# A nanobody on a helix-turn-helix domain: side chains at a mixed charged and hydrophobic site

## The site and the starting interface

The target is a helix-turn-helix domain-containing protein from Enterobacterales, a fold best known for binding DNA. The chemical problem is variety in a small space. Acidic and basic side chains sit close to methionines and aromatic rings, so a binder has to answer charge, offer polar partners and cover hydrophobic surface all at once. The binder is a nanobody, a single antibody domain that reaches its target through three variable loops (CDR1 to CDR3) and, here, part of its framework.

Structures and outcomes alike are computed, not measured, so every statement about binding is a prediction.

Target sequence: MNREMMTLPEVARYIGVAPATLVRVLCNRGSLDGVPLPEAVDKAPPGRRHWLFHEVRQFRHALERARHQV

Starting nanobody sequence: QVQLVESGGGLVQPGGSLRLSCAASGSISSLNLVGWYRQAPGEQRESVASMDRAGITDYADSVKGRFTISRDNAKNTVALQMNSLKPEDTAVYYCHATKKREIYTVLYWGQGTQVTVSS

Structure prediction before any mutation:
């Protein structure tokens, strides 16, 4: 397990938002549409920080559910 | 698949120096980023120094001016020169590299080398 990660731009592309949206999420306590962004696995500058791919998949799933409750 | 093997760790007194080296099994020039992380007990791995394919470096604020990352593509190695070492630098140091894929990034880690700074 272990090696499949996403950087901030990759997360943005995967969930279908602009990278600037995710930068704002990081600055504003880590939630998008009421769904918290998963914690990064490392301490690094934002551009080199990594998220576990499977947690980002779960995050996208939660965002899709939030959108459909409208 | 890329394998990374670190060497050069050890025990050193405060103010001393160590040079870490990382040998890669695959071509280091094909990797998007190479670098060093460290991890003290009970903490997350922390980025210490990195270098991209263009040779652009970045350092953690806590090591700027004291640590220098370098790369030798002909020898397929990455090095970390650590000067003016402090007890706070005590950690396991990991050689690290990334390769971009279509939708995600693959991280490669070495097994780590212990650096202990103590009087």
């Amino acid at each position: 397990m272990n090696r499949e990660m996403m950087t901030l731009p990759e997360v943005a592309r995967y969930i279908g938002v602009a990278p600037a949206t995710l930068v704002r999420v990081l600055c504003n306590r880590g939630s998008l549409d009421g769904v918290p962004l998963p914690e990064a696995v490392d301490k690094a500058p934002p551009g080199r920080r990594h998220w576990l791919f499977h947690e980002v998949r779960q995050f996208r799933h939660a965002l899709e559910r939030a959108r459909h409750q409208v | 698949q890329v394998q990374l093997v670190e060497s050069g760790g050890g025990l050193v007194q405060p103010g001393g120096s160590l040079r870490l080296s990382c040998a890669a099994s695959g071509s280091i020039s094909s990797l998007n980023l190479v670098g060093w992380y460290r991890q003290a007990p009970g903490e997350q791995r922390e980025s210490v120094a990195s270098m991209d394919r263009a040779g652009i470096t970045d350092y953690a604020d806590s090591v700027k001016g004291r640590f220098t990352i370098s790369r030798d593509n002909a020898k397929n190695t990455v090095a970390l020169q650590m000067n003016s070492l402090k007890p706070e630098d005590t950690a396991v140091y990991y050689c690290h590299a990334t390769k971009k894929r279509e939708i995600y990034t693959v991280l490669y880690w070495g097994q780590g080398t212990q650096v202990t700074v103590s009087s």

Numbering runs sequentially along each chain and does not follow an antibody scheme.

In the starting model, the binder's framework lies along the target loop from Ala40 to Ala44. Binder Tyr37 hydrogen-bonds to target Asp42, the side chain of binder Gln44 bonds to the backbone of target Ala40, and binder Arg45 and Ser47 each pair backbone to backbone with target Lys43. In CDR2, binder Asp58 forms a salt bridge with target Arg48. CDR3 covers the target's N-terminal segment and the nearby Glu10, His50 and Phe53.

Each trial below is compared with the reference, meaning the best design so far.

## The CDR3 tip and its neighbours

Trial 1 combines L33F in CDR1 with E102Y, Y104S and T105H in CDR3. In the reference, binder Leu33 only grazes target Arg48 and Glu102 has no steady contact. Tyr104 hydrogen-bonds to target Glu4 and covers Glu4, Met6 and Phe53. Thr105 pairs with the backbone of target Met5 and bonds to target Glu10 through both its backbone and its side chain. The predicted effect is strongly negative, and the model no longer places the binder reliably, so no new contacts can be read. One likely factor is the loss of the aromatic ring at 104, though four replacements share the result.

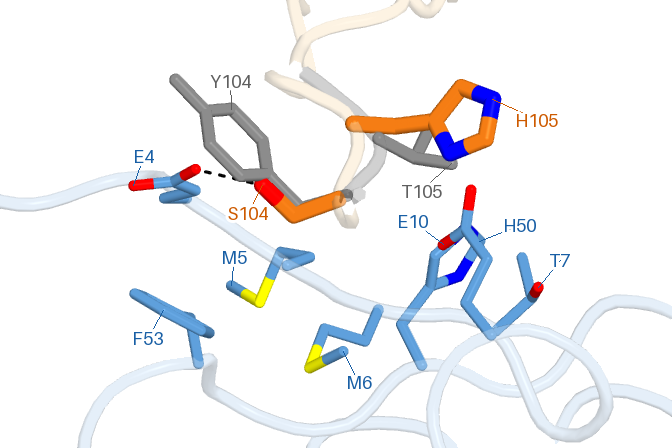
Close-up of T105H and Y104S near target Glu4, Met5, Glu10 and Phe53, with the old side chains in gray, the new ones in orange and the target's residues in blue. In every panel, a dashed line is a polar contact in that particular model; only those that persist from model to model count as bonds in the text.

Trial 2 combines L33F, I103L, Y104F and T105N. Binder Ile103 packs against target Phe53 in the reference, while the other three residues have the roles just described. Again the predicted effect is strongly negative, with no dependable placement of the binder. Phenylalanine keeps the ring at 104 but cannot hydrogen-bond to target Glu4, which may contribute; the trial cannot separate this from the other changes.

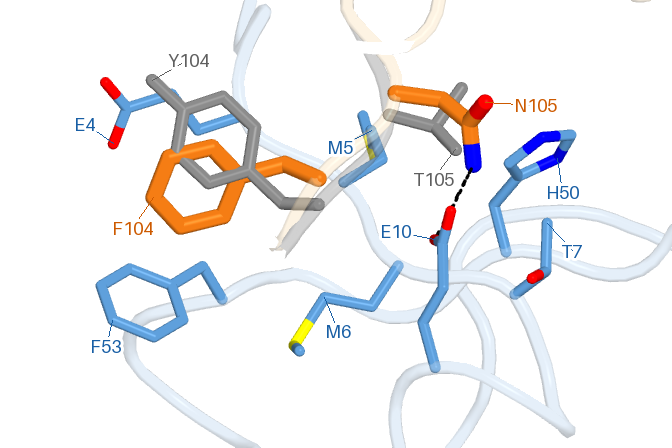
Close-up of T105N and Y104F, with target Glu4, Met6, Glu10 and Phe53 among the residues drawn.

Trial 3 is the single replacement T105D, at the binder threonine that bonds to target Met5 and Glu10. The predicted effect is strongly negative, and the modelled interface is lost. The probable reason is charge: aspartate brings a negative group to a place where the partner, target Glu10, is already negative.

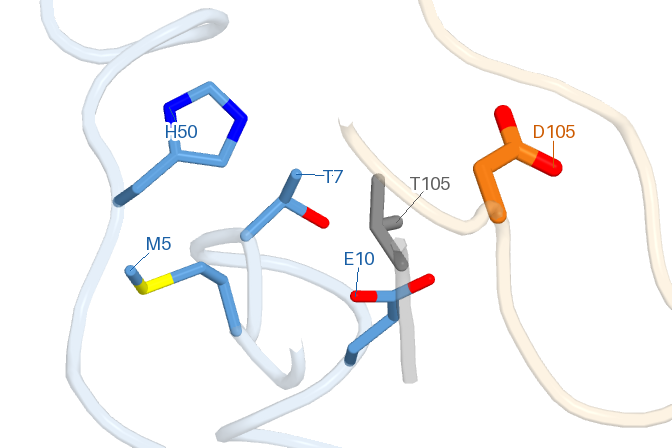
Close-up of T105D, laid onto the earlier design's pose, with target Met5, Thr7, Glu10 and His50.

Trial 4 sets T105D beside L33W, D58N and E102Q. Besides the threonine contacts, the residue with most at stake is binder Asp58, which packs on target Arg48 and forms a salt bridge with it. The predicted effect is strongly negative, and no credible arrangement of the complex remains. T105D alone gives a similar result, so it could account for this one; D58N also removes the charge that pairs with Arg48. What L33W and E102Q contribute stays unknown.

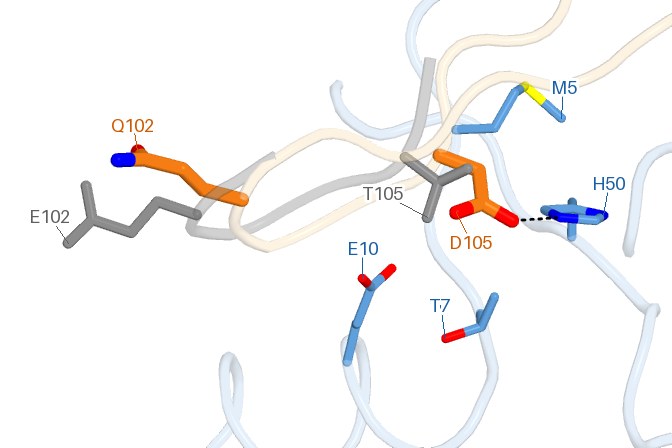
Close-up of T105D and E102Q, with target Met5, Thr7, Glu10 and His50.

Trial 5 is the single replacement Y104H, at the binder tyrosine that bonds to target Glu4 and covers Glu4, Met6 and Phe53. Here the predicted effect is positive, and His104 joins the reference. The histidine reproduces every listed contact of the tyrosine, while binder Leu107 gives up its packing on target His50. The contacts therefore do not explain the gain. They show only that a smaller ring with polar nitrogens can fill the same role.

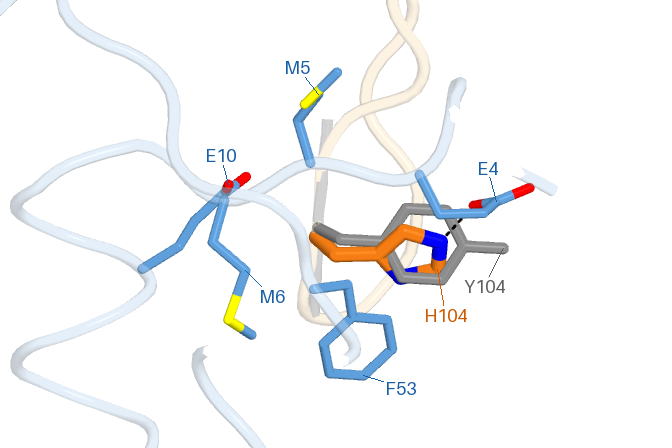
Close-up of Y104H, with target Glu4, Met5, Met6, Glu10 and Phe53.

## CDR2 and CDR1 around target Arg48

Trial 6 is D58W in CDR2. In the current reference, binder Asp58 packs on target Arg48. The predicted effect is negative, and Asp58 stays. Trp58 spreads over target Ala44, Pro45 and Arg48, and binder Ser50 gains a backbone hydrogen bond to Arg48. In exchange, binder Gln44 loses its contacts with target Ala40 and Lys43, and binder Arg45 loses its backbone pairing with Lys43. The bulk of tryptophan probably costs more at the framework than it earns locally, at least in this background.

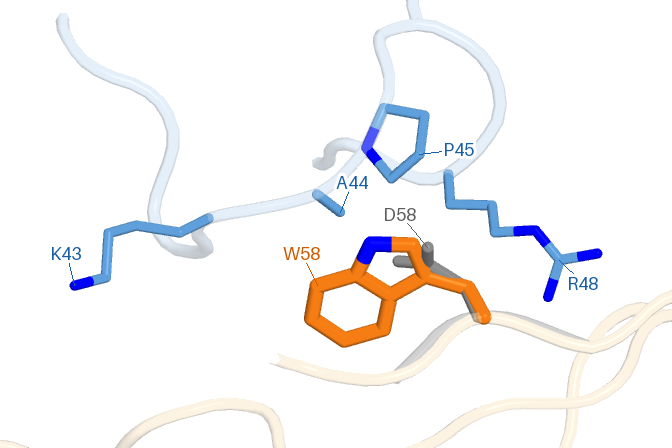
Close-up of D58W, with the old binder laid onto the new pose and target Lys43, Ala44, Pro45 and Arg48 drawn.

Trial 7 is S50P, also in CDR2, where binder Ser50 hydrogen-bonds to target Arg48. The predicted effect is strongly negative, and the model offers no reliable interface to inspect. Proline's side chain has no polar group to replace the serine hydroxyl, which is a plausible cost while the rest of the loop is unchanged.

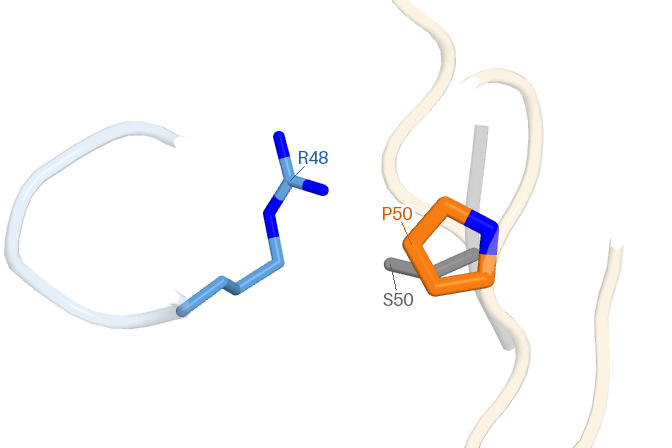
Close-up of S50P, with target Arg48.

Trial 8 is S50M, at the same binder serine and the same bond to target Arg48. The predicted effect is strongly negative here too, and the binding arrangement cannot be trusted. Methionine is longer and nonpolar, so it probably suffers the same loss of a polar partner for the arginine.

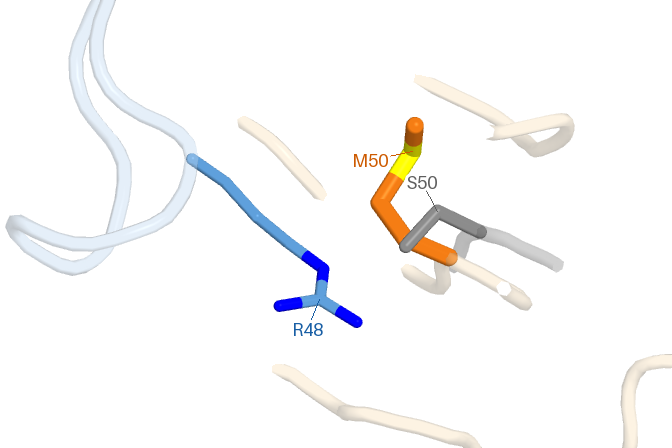
Close-up of S50M, with target Arg48.

Trial 9 is L33D in CDR1. Binder Leu33 packs on target Arg48 in the reference. The predicted effect is positive, and Asp33 is carried forward beside His104. Asp33 makes no steady contact of its own in this model, so the contact list does not account for the gain. A negative charge in the neighbourhood of a positive arginine is, however, a reasonable source of general attraction, and more suitable there than a greasy leucine.

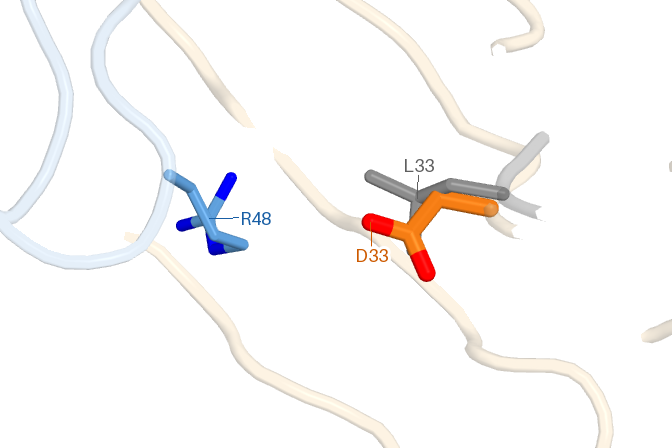
Close-up of L33D, with target Arg48.

## CDR3 against the target's N-terminal segment

Trial 10 is H104Y, which returns the starting tyrosine to a reference that now contains Asp33. Binder His104 bonds to target Glu4 and packs on Glu4, Met6 and Phe53. The predicted effect is negative, so histidine remains. Tyr104 keeps the hydrogen bond and the packing on Glu4 and Phe53 but loses Met6. The smaller histidine ring may simply fit better among these residues, a reading that agrees with trial 5.

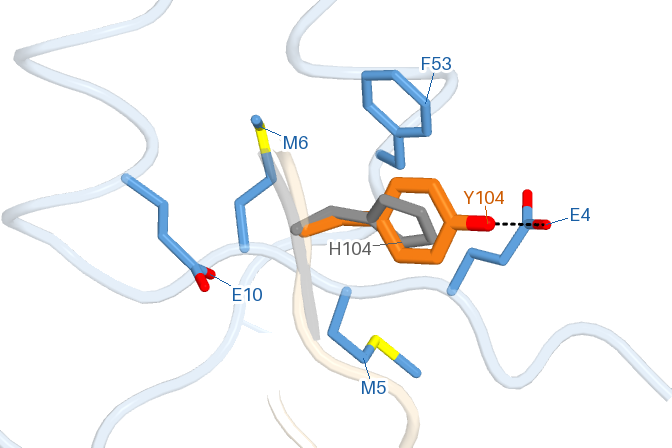
Close-up of H104Y, with target Glu4, Met5, Met6, Glu10 and Phe53.

Trial 11 is Y108H, near the end of CDR3, where binder Tyr108 packs on target Arg3. The predicted effect is negative, and the tyrosine stays. His108 packs on target Asn2 instead of Arg3. Histidine's smaller ring probably offers less surface to cover the long arginine side chain.

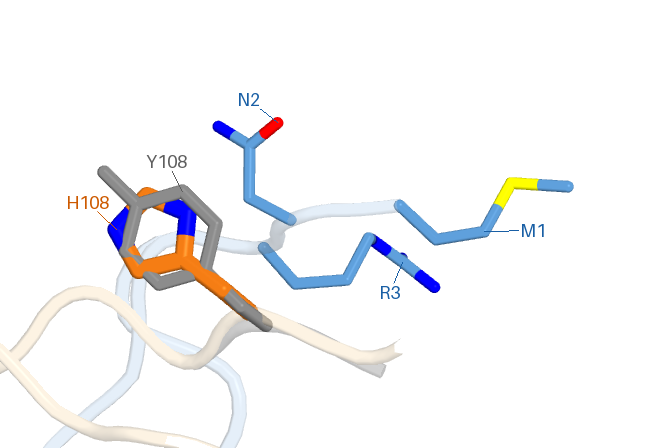
Close-up of Y108H, with target Met1, Asn2 and Arg3.

## CDR2 and CDR3 in combination

Trial 12 combines S50P, I56R and D58W in CDR2 with V106T in CDR3. In the reference, binder Ser50 packs on target Arg48, Ile56 has no steady contact, and Asp58 both packs on Arg48 and forms a salt bridge with it. Binder Val106 makes only marginal contact with target Arg3 and Glu4.

The predicted effect is positive, and all four replacements enter the reference. Pro50 and Trp58 both pack on Arg48, Arg56 still has no steady contact, and Thr106 gains a hydrogen bond to Glu4 along with packing against it. Binder Asp33 now forms the salt bridge with Arg48 that Asp58 used to supply, while binder Ser47 loses a hydrogen bond to the same arginine. A likely reason is that Arg48 keeps an acidic partner while its side chain gains nonpolar cover. No single replacement can claim the gain. S50P and D58W each score negatively alone, but in a background that still has Leu33, so their value appears to depend on context.

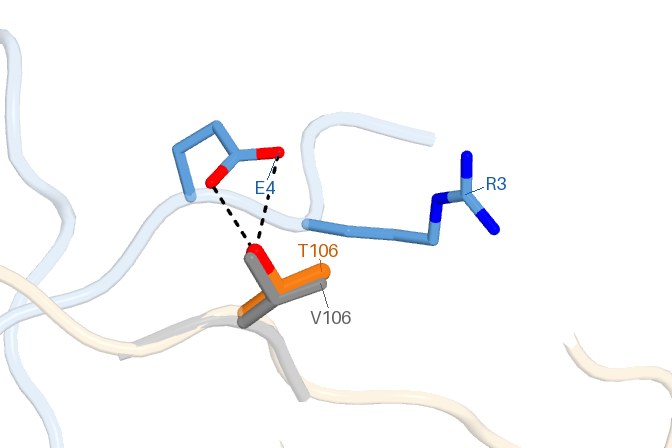
Close-up of V106T, with target Arg3 and Glu4.

## CDR3 from the tip to its far end

Trial 13 is I103L. Binder Ile103 packs on target Tyr14 and Phe53. The predicted effect is strongly negative. Leu103 leaves both rings and makes only slight contact with target Met6 and Glu10, while binder His104 and Thr106 lose their hydrogen bonds to target Glu4. The two side chains are equally greasy, so the difference probably lies in shape: isoleucine branches closer to the backbone.

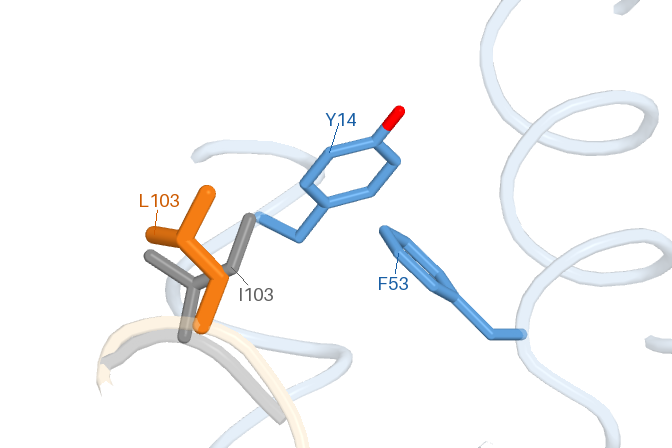
Close-up of I103L, with target Tyr14 and Phe53.

Trial 14 is H104F, at the binder histidine that bonds to target Glu4 and covers Glu4, Met6 and Phe53. The predicted effect is strongly negative. Phe104 packs only on Glu4, and the disturbance spreads: binder Ile103 leaves target Tyr14, and Thr106 loses its contacts with Glu4. An aromatic ring without a polar group appears to be a poor match for the glutamate.

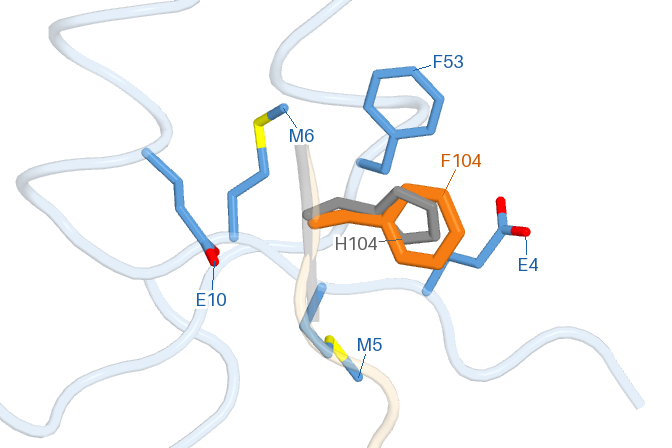
Close-up of H104F, with target Glu4, Met5, Met6, Glu10 and Phe53.

Trial 15 combines W58Y, T98I, T105A and T106I. Binder Trp58 packs on target Arg48, Thr98 grazes target His50, Thr105 pairs with Met5 and bonds to Glu10, and Thr106 bonds to Glu4. The predicted effect is strongly negative. Tyr58 and Ile98 keep the contacts of the residues they replace. Ala105 retains the backbone pairing but loses Glu10, and Ile106 moves from Glu4 to target Asn2. Binder Asp33 also loses its salt bridge with Arg48, and Ile103 its packing on Tyr14. The loss of polar partners for the two glutamates is a likely contributor, though the trial does not divide the blame.

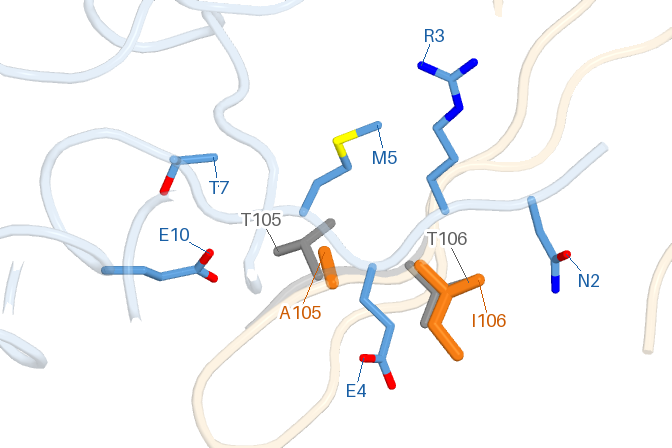
Close-up of T105A and T106I, with target Asn2, Glu4, Met5 and Glu10 among the residues drawn.

Trial 16 is T105A alone, at the binder threonine that meets target Met5 and Glu10. The predicted effect is strongly negative. Ala105 still pairs with the backbone of Met5, but the bond to Glu10 is gone; binder Pro50 also leaves target Arg48, and Tyr108 shifts from Arg3 to Asn2. The missing hydroxyl is the most direct explanation, and this one replacement is enough to produce a large predicted loss.

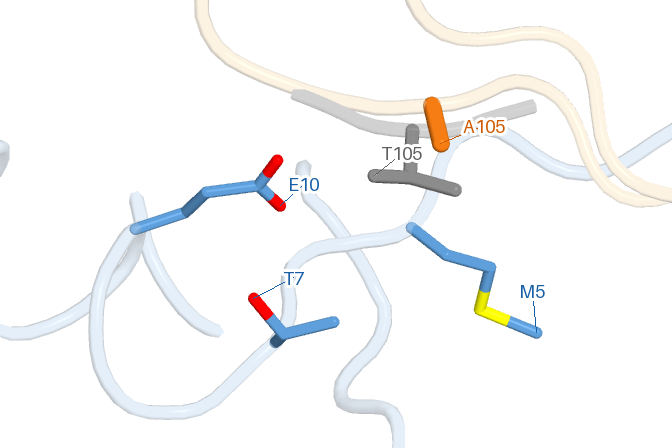
Close-up of T105A, with target Met5, Thr7 and Glu10.

Trial 17 is H104R, at the binder histidine in contact with target Glu4, Met6 and Phe53. The predicted effect is strongly negative, and the model gives no firm position for the binder. Arginine's charge should suit Glu4, so charge alone does not decide this position; the loss of the compact aromatic ring probably matters more.

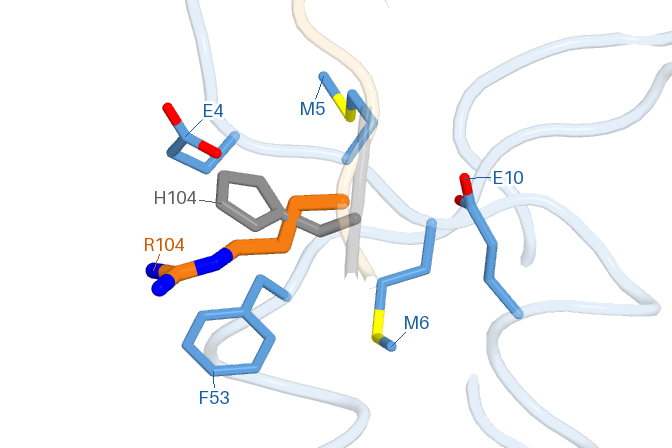
Close-up of H104R, with target Glu4, Met5, Met6, Glu10 and Phe53.

Trial 18 combines I103H, H104D, T106H and Y108Q, touching the binder residues that meet target Tyr14 and Phe53, Glu4, and Arg3. The predicted effect is strongly negative, with no interface that can be relied on. Asp104 would put a negative charge near Glu4, a probable source of repulsion, but the four changes cannot be separated.

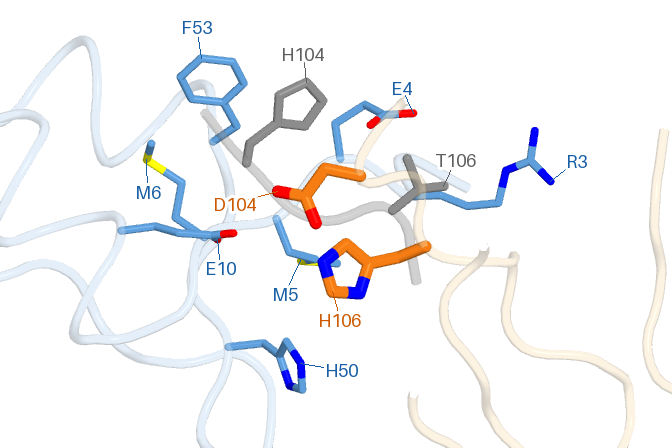
Close-up of H104D and T106H, laid onto the earlier design's pose, with target Arg3, Glu4, Met6 and Phe53 among the residues drawn.

Trial 19 combines T105R, T106L, L107I and Y108H. Binder Leu107 pairs with the backbone of target Arg3 and packs on Met5; the other three residues hold Glu10, Glu4 and Arg3 as before. The predicted effect is strongly negative, and the modelled complex loses its definition. Leucine at 106 cannot hydrogen-bond to Glu4, one plausible cost among several.

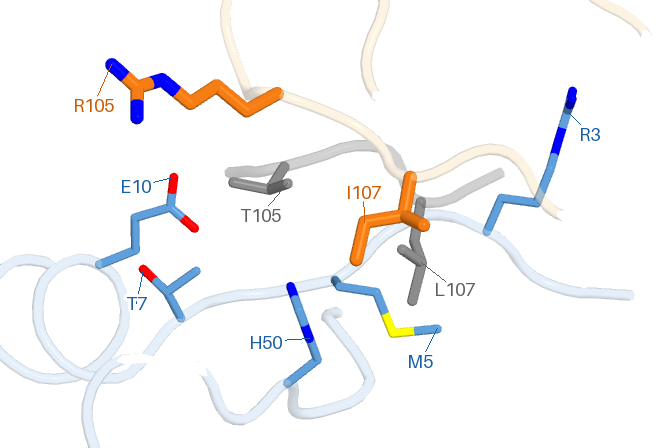
Close-up of L107I and T105R, laid onto the earlier design's pose, with target Arg3, Met5, Glu10 and His50 among the residues drawn.

## The final design

The best design is the one reached in trial 12. It differs from the start by L33D, S50P, I56R, D58W, Y104H and V106T, and its predicted improvement over the start is large. The model of its interface is confident, which is still not evidence of real binding.

Final nanobody sequence: QVQLVESGGGLVQPGGSLRLSCAASGSISSLNDVGWYRQAPGEQRESVAPMDRAGRTWYADSVKGRFTISRDNAKNTVALQMNSLKPEDTAVYYCHATKKREIHTTLYWGQGTQVTVSS

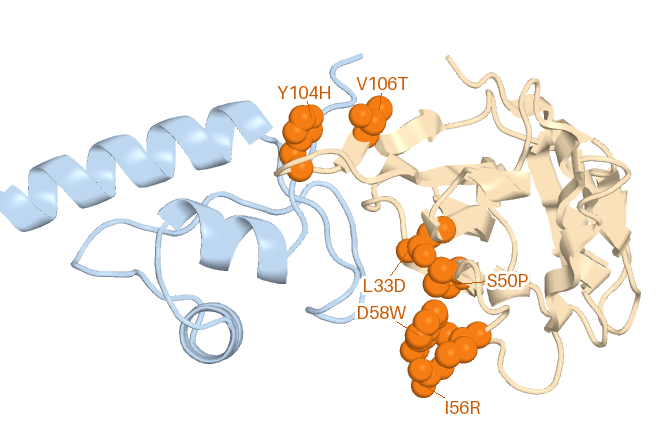
The whole final complex, with the target in pale blue, the binder in pale orange and the side chains that differ from the start as orange spheres.

## What this target wants from a binder

The predictions favor a CDR3 that matches each target residue closely. Position 105 wants threonine, small and uncharged with a hydroxyl for target Glu10. Alanine and aspartate each fail there alone, and asparagine, histidine and arginine fail in combinations. Position 104 wants histidine, a compact ring that can also hydrogen-bond to target Glu4. Tyrosine is a weaker substitute, while phenylalanine and arginine are much worse. Position 103 favors isoleucine against target Tyr14 and Phe53, and even leucine is a poor replacement.

Position 106 seems to suit threonine, which reaches Glu4, though its benefit is never isolated. Position 108 favors tyrosine over histidine against target Arg3. Leucine at 107 is part of the final interface, but its only replacement comes in a group, so its requirement remains open.

Around target Arg48, the predictions favor an acid at position 33, with proline at 50 and tryptophan at 58 as nonpolar cover. The last two are supported only as part of a combination and look unfavorable when introduced alone earlier. Arginine at 56 has no visible role.

The framework contacts with the target's Ala40 to Ala44 loop persist in the final model. None of those binder residues is replaced, so their importance is inferred, but the predicted loss when D58W disturbs them argues for keeping them. Above all, the predictions advise against negative charge near target Glu4 and Glu10, and against nonpolar side chains where those glutamates have a hydrogen-bonding partner.